A binder for this site must meet a surface crowded with aspartates and glutamates, interrupted by a few lysines and hydrophobic side chains. Burying those charges costs hydration, which well-placed polar partners have to repay. The target is an archaeal protein with an ArsR-type helix-turn-helix domain, and the binder is a nanobody. All structures and binding effects described here are computed, not measured.

Target: MEEETNLVKFFGDNPFVRILDSLIDNIGEDYSKKEIQELAGISKASLFSHWAKLEGLNLVKVTRVFGKTKLFTLNTKSQLIKDILKFEARMIEETIPKETISVKA

Starting nanobody: QVQLQESGGGLVQAGGSLRLSCAASGITIGGQPVAWYRQTPGKQRERIAIITRSGRLHYVDSVKGRFTISRDDAKNTMYLQMNSLIPEDTAVYYCNLKYLSGADLQQFWGRGTQVTVSS

A model of the two together, with the target as the first chain:
């Protein structure tokens, strides 16, 4: 199992955060809803229940349309997305590895 | 002036290995996502590997276990180690920098290098 991303660590492991995290990790690519579901590792029902919020907050945008299939990408022109990316950069800076950290009980 | 320049492509027999390099000039790659794409004639360019801003690695299924993306920020260079090559890997390979400058994403591309895998 891969280590949790900084977004999952801070905001929690839930479908909305998983979708956002997947799009950020794959920045610059576009995907169908089905592909986003697969990337995020969530059920179809979870994708459906959270998708309106993603669109309503302008976190995603349509890039291409093939018949009835739309492809979506992270909306890097959204101020919310810009702020999330800056926040993630800060979290990365704050978690820059110290050589060795021993945690003793 | 930003330039990305690939090297290391060429002709190789099936089962062989190649290492692609991509040196960046006019821009610093450290802290930014870097990726490799490939394209065959008549198809759209496909991202096959990425190092994300947080340092995570993602690969498409067709190259997992055979290809390894890496970077050397001190040399401002990214790499793609390609092992166990098969004829289906024949394509033009492009390096890509996803430069996040404050508010916007800018993408920079190399010119491409041909990789040909003979059976």
């Amino acid at each position: 199992m891969e280590e949790e991303t900084n977004l999952v660590k801070f905001f929690g492991d839930n479908p909305f955060v998983r979708i956002l995290d997947s799009l950020i990790d794959n920045i610059g690519e576009d995907y169908s809803k089905k592909e986003i579901q697969e990337l995020a590792g969530i059920s179809k029902a979870s994708l459906f229940s959270h998708w309106a919020k993603l669109e309503g907050l302008n976190l995603v945008k349509v890039t291409r349309v093939f018949g009835k299939t739309k492809l979506f990408t992270l909306n890097t022109k959204s101020q919310l997305i810009k702020d999330i990316l800056k926040f993630e950069a800060r979290m990365i800076e704050e978690t820059i590895p110290k050589e060795t950290i021993s945690v003793k009980a | 002036q930003v330039q990305l320049q690939e090297s290391g492509g060429g002709l190789v027999q099936a089962g062989g290995s190649l290492r692609l390099s991509c040196a960046a000039s006019g821009i610093t790659i450290g802290g930014q996502p870097v990726a490799w794409y490939r394209q065959t004639p008549g198809k759209q360019r496909e991202r096959i590997a990425i190092i994300t801003r947080s340092g995570r690695l993602h690969y498409v299924d067709s190259v997992k276990g055979r290809f390894t993306i890496s970077r050397d920020d001190a040399k401002n260079t990214m790499y793609l180690q390609m092992n166990s090559l098969i004829p289906e890997d024949t394509a033009v390979y492009y390096c890509n920098l996803k430069y996040l400058s404050g508010a916007d994403l800018q993408q920079f591309w190399g010119r491409g290098t041909q990789v040909t895998v003979s059976s």

Numbering runs sequentially along each chain, not by an antibody scheme. Every change is in the binder, and each mutant is built on the running best, initially the starting nanobody.

The first mutant is T52S/R53N/S54L, in CDR2. T52 rests against target D25, R53 forms a salt bridge with target E88, and S54 has no lasting partner. The predicted outcome is no real change in binding, so the starting design stays. The binder repositions, and all three new residues hydrogen-bond to target D25, N53 and L54 through backbone atoms. These bonds may offset the lost salt bridge.

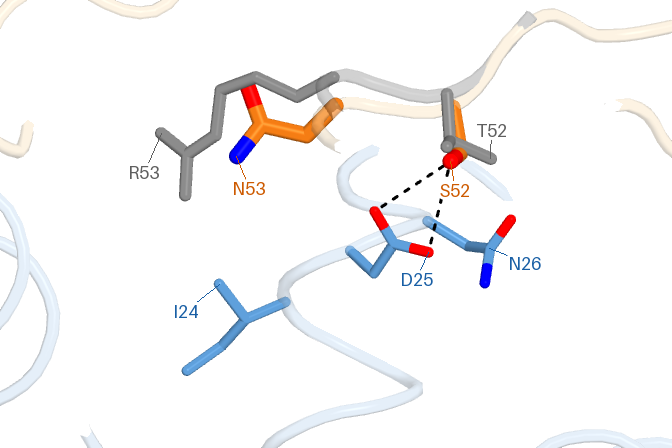
R53N and T52S near target I24, D25 and N26, with the old binder laid onto the new pose, old side chains gray, new ones orange and target residues blue. Only one of the repeated predictions is pictured each time, with dashes for its possible hydrogen bonds; the text goes by what most predictions agree on, which may be fewer bonds.

I50V/R53N/D104A alters CDR2 and CDR3. I50 grazes target D25, while R53 and D104 pair with target E88 and K82. In comparison to the running best, this binder shows a large loss of predicted affinity and is set aside. N53 bonds backbone to backbone with target D25, but V50 and A104 find no partner. Removing two salt bridges with little compensation is a plausible cause.

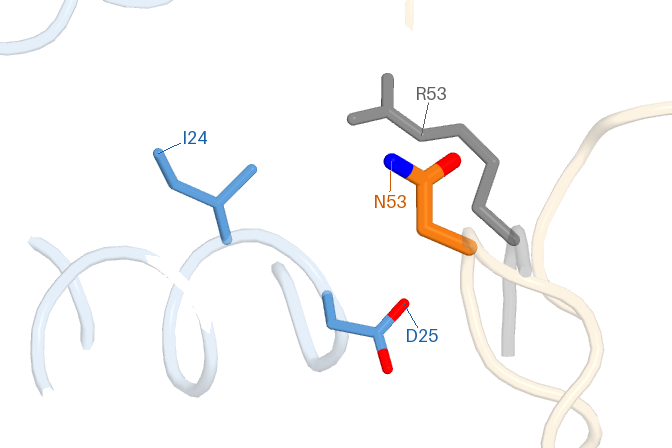
R53N beside target I24 and D25, with the old binder laid onto the new pose.

In I50V/K98R/A103V, the I50 change joins two in CDR3, where K98 touches target I27 and pairs with E29, and A103 brushes target K82. Judged against the running best, the trio confers diminished binding in the model and is dropped. R98 keeps the salt bridge and adds bonds to the target backbone at I27 and G28, while V103 meets target K82 and K86. However, the binder moves and D104 loses its salt bridge, which may outweigh these additions.

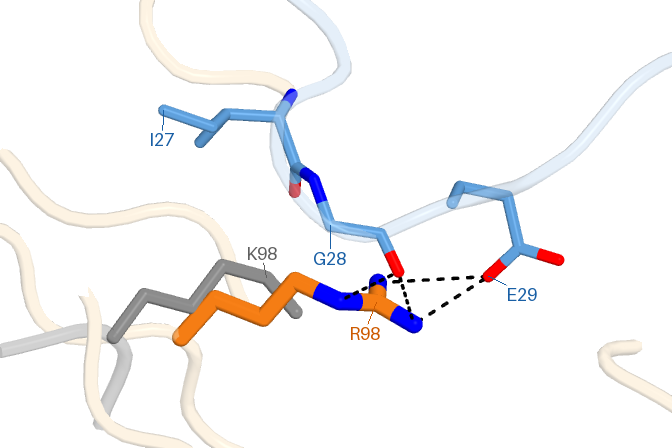
K98R beside target I27, G28 and E29.

S101V replaces a CDR3 serine that has no regular contact with the target. Once it is introduced, the predicted interaction weakens, and serine stays. Valine only skims target A89, the binder resettles, and D104 again parts from target K82. The branched side chain may disturb the loop while burying little surface.

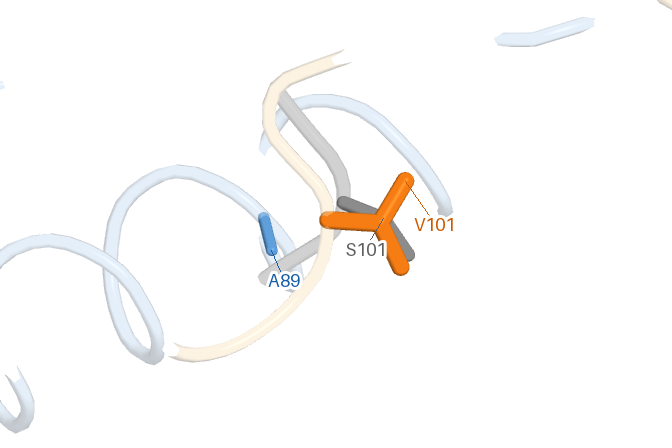
S101V near target A89, with the old binder laid onto the new pose.

T52S/H58R changes two CDR2 residues: T52, which lies against target D25, and H58, which has no consistent partner. For this pair, predicted binding is higher, and it becomes the running best. S52 hydrogen-bonds to target D25, and R58 pairs with target E38 while lying against L39. In the adjusted orientation, framework R47 trades its bond to target N26 for salt bridges with E29 and D30. Better matching of the acidic surface probably explains the gain, though neither change is tested alone.

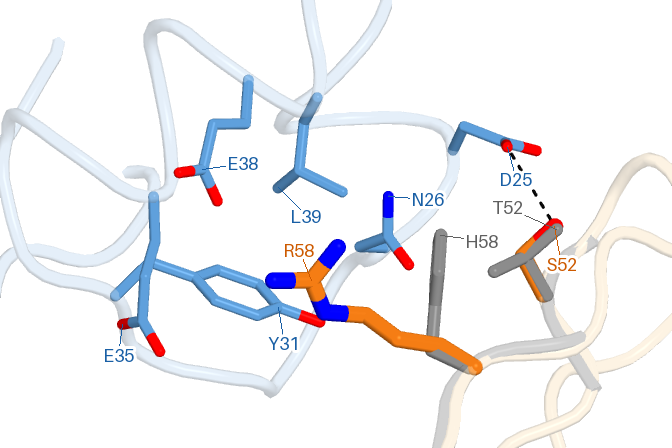
H58R and T52S with target D25, N26, Y31, E35, E38 and L39, the old binder laid onto the new pose.

Q107E alters a CDR3 glutamine that hydrogen-bonds to the backbone of target G28. The outcome is a predicted gain in binding, and the change is carried forward. E107 itself has no stable target contact, but binder P33 now touches target I27 and R53 bonds to the backbone of target I24. The benefit may be indirect, since the local contacts do not explain why an added acid helps.

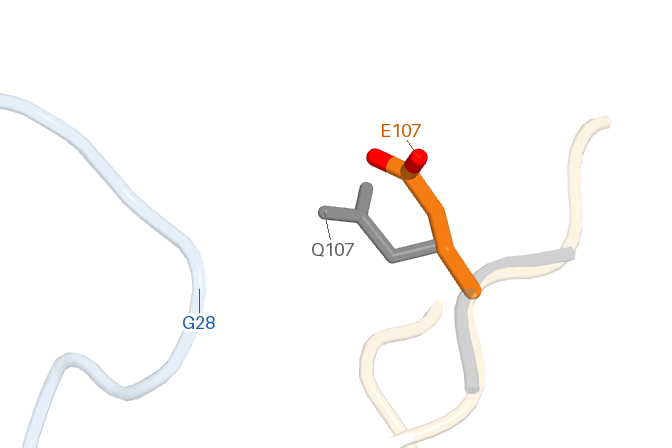
Q107E near target G28.

L100F enlarges the CDR3 leucine that sits against target I27 and L85. In comparison to the running best, this mutant shows a large loss of predicted affinity, so leucine stays. F100 retains only I27, and as the binder shifts, P33 loses that same target residue and R47 loses target D30. A rigid ring apparently fits this hydrophobic patch less well than leucine does.

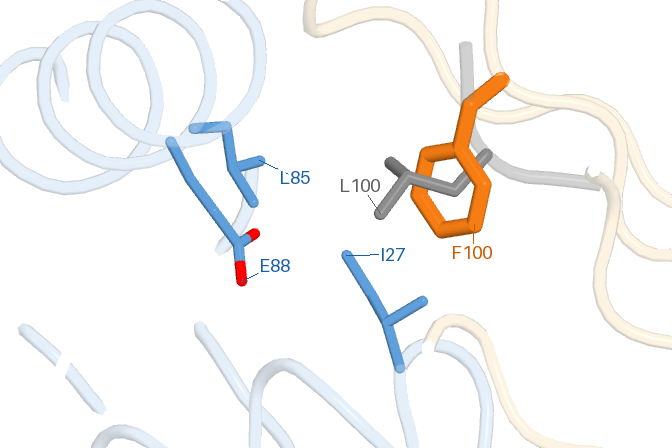
L100F with target I27, L85 and E88.

R58F/L100V changes the arginine that contacts target E38 and L39 and the leucine that spans target I27 and L85. Judged against the running best, it confers greatly diminished predicted binding and is discarded. F58 still touches target L39 but cannot form a salt bridge, and the shorter V100 no longer reaches target L85. Either loss could account for the decline.

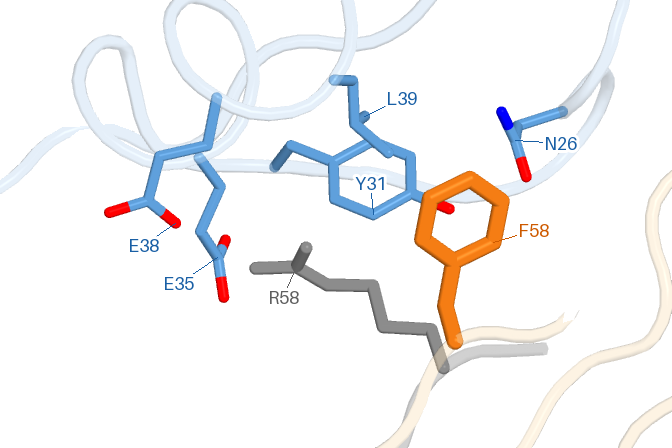
R58F with target N26, Y31, E35, E38 and L39.

A35N/R53M/R56L spans CDR1 and CDR2. A35 lightly touches target E29, R53 engages target I24, D25 and E88, and R56 bonds to the backbone of target L39. Once these changes are introduced, the modelled interaction weakens sharply, and none is kept. N35 has no partner, M53 lies against target I24, E88 and I92, and L56 meets target E3. The binder also moves, separating R47 from target D30. Nonpolar contact seems a poor substitute for the arginines' polar bonds.

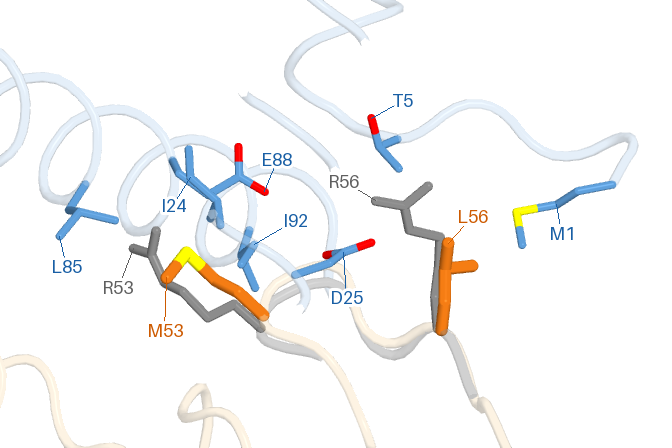
R53M and R56L with target M1, T5, I24, D25, L85, E88 and I92, the old binder laid onto the new pose.

R56H changes only the arginine bonded to the backbone of target L39. For this mutant, predicted binding is steady, and the running best stands. H56 gives up that bond and makes just a glancing contact with target D25, suggesting that R56 contributes little.

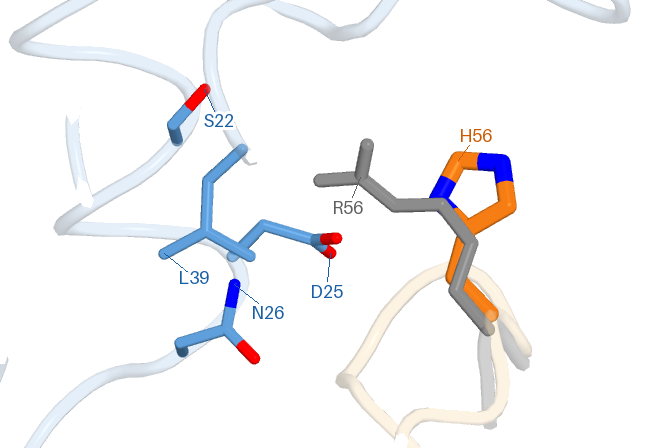
R56H with target S22, D25, N26 and L39.

S54D replaces a CDR2 serine that now hydrogen-bonds to target D25 through both backbone and side chain. The predicted outcome is a large loss of binding, so serine remains. D54 puts a negative charge close to that target carboxylate, the binder reorients, and R47 loses its salt bridge to target E29. Repulsion is the likely cause, consistent with uncharged leucine being tolerated here in an earlier combination.

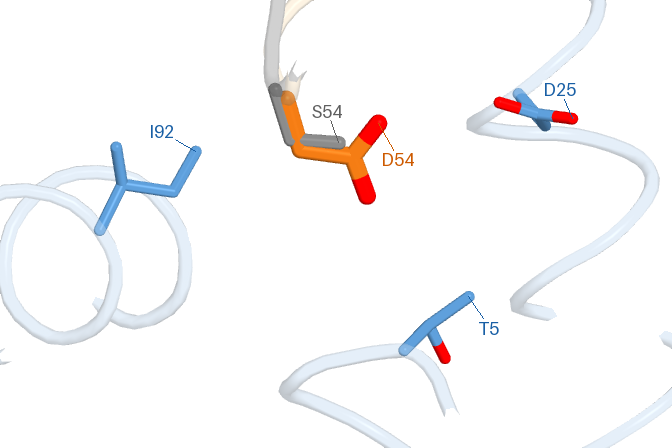
S54D with target T5, D25 and I92, the old binder laid onto the new pose.

G26R/T28S/P33L lies entirely in CDR1, where P33 touches target I27 and the other two residues have no regular contact. In comparison to the running best, this binder shows a gain in predicted affinity and takes its place. L33 lies against target N26 and E29, while R26 and S28 stay unengaged. Leucine is the likeliest contributor, though effects of the other changes on loop shape or charge cannot be excluded.

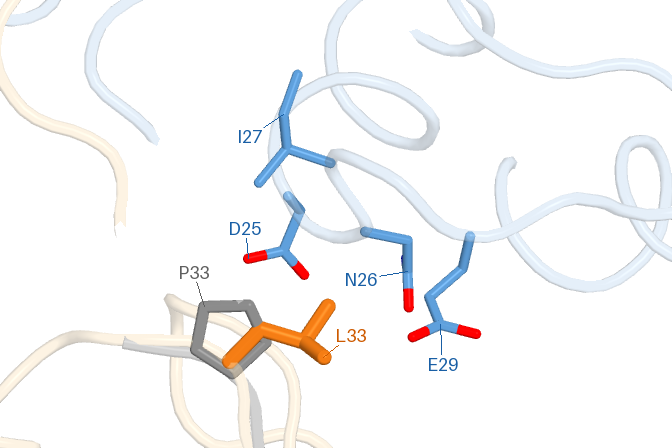
P33L with target D25, N26, I27 and E29.

I50Y/R53M alters I50, now resting against target E29, and R53, which engages target I24, D25 and E88. Judged against the running best, the pair confers much poorer predicted binding and is not adopted. Y50 hydrogen-bonds to target N26, and M53 keeps the backbone bonds to target D25 but loses I24 and E88. Binder L33 and R47 also lose contacts with target E29. Both the missing charge and crowding by tyrosine may contribute.

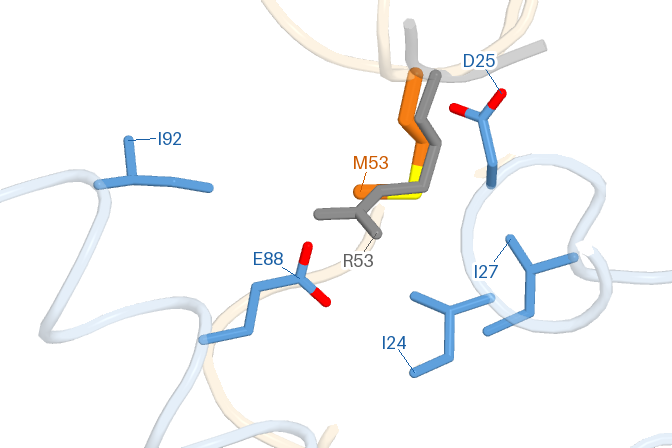
R53M with target I24, D25, I27, E88 and I92.

R58G/L100Y removes the side chain paired with target E38 and replaces the leucine against target I27 and L85. Once it is introduced, the predicted interaction weakens, leaving the running best in place. G58 contacts nothing. Y100 preserves both hydrophobic contacts, but binder A103 comes away from target K82 and K86. The lost salt bridge and a CDR3 displaced by the ring are both plausible causes.

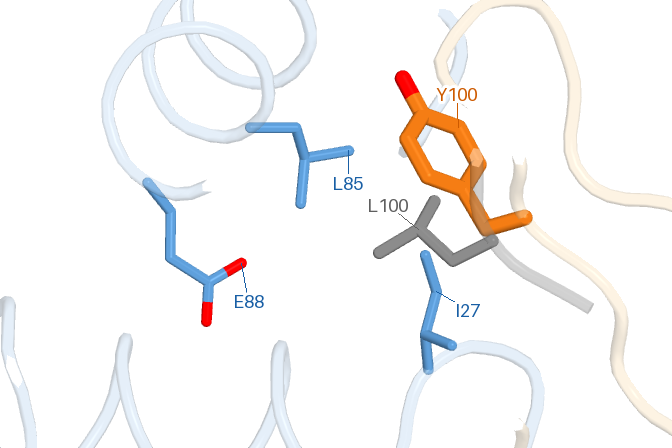
L100Y with target I27, L85 and E88.

I50R/S52K/A103Q lengthens three side chains: I50 touches target E29, S52 bonds to target D25, and A103 nestles against target K82, L85 and K86. For this mutant, predicted binding is far lower, and it is set aside. R50 and K52 both form salt bridges with target D25, and D104 regains target K82. Yet Q103 touches only K82, and the repositioned binder loses L33's contacts. Extra charge pairs apparently cannot compensate for a disrupted close fit.

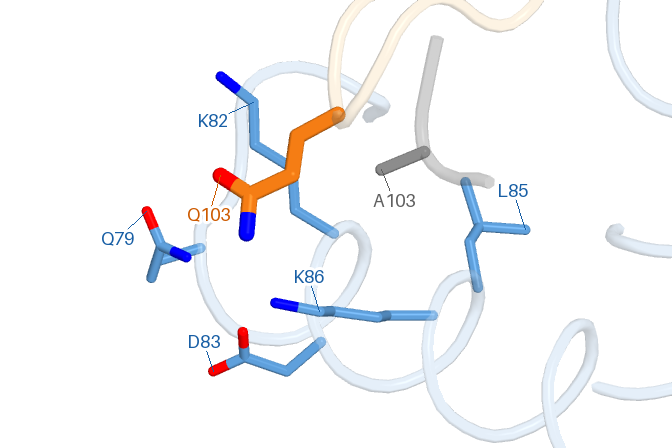
A103Q with target Q79, K82, D83, L85 and K86.

R26G/Q106S restores the CDR1 glycine and shortens a CDR3 glutamine, at positions with no lasting target contact. The predicted outcome is no real change in binding, so the running best is retained. Neither new residue engages the target, although R56 gains a bond to the backbone of target E3. This suggests that R26 matters little to the earlier CDR1 gain.

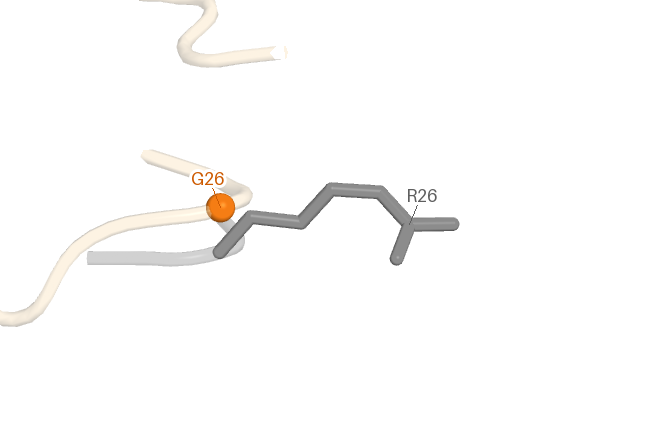
R26G, with no target residue close enough to be drawn.

The best design overall carries G26R/T28S/P33L/T52S/H58R/Q107E. It is predicted to bind far better than the starting nanobody, with a confidently modelled interface.

Final nanobody: QVQLQESGGGLVQAGGSLRLSCAASRISIGGQLVAWYRQTPGKQRERIAIISRSGRLRYVDSVKGRFTISRDDAKNTMYLQMNSLIPEDTAVYYCNLKYLSGADLQEFWGRGTQVTVSS

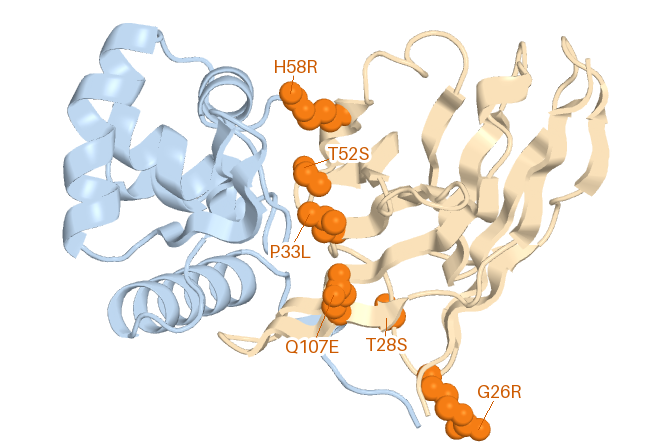
The whole final complex, with the target pale blue, the binder pale orange and side chains that differ from the start as orange spheres.

The predictions favor a binder that spreads positive charge across the target's acids: R47 at E29 and D30, K98 at E29, R53 at E88 and R58 at E38. Most evidence for these pairs comes from modelled contacts and combined changes, so their individual worth is uncertain. Target D25 is best served by small hydrogen-bonding residues, S52 and S54, together with the binder backbone.

They also favor closely fitted aliphatic side chains: L100 across target I27 and L85, L105 on I27, L33 and I50 beside E29, and a small A103 against K82, L85 and K86. Binder positions 26, 56 and 106 look more tolerant, and E107 is favored for reasons that remain unclear. The models argue most directly against an acid at 54, phenylalanine at 100 and valine at 101. Less directly, they discourage replacing the arginines at 53 and 58 or crowding long basic side chains around target D25.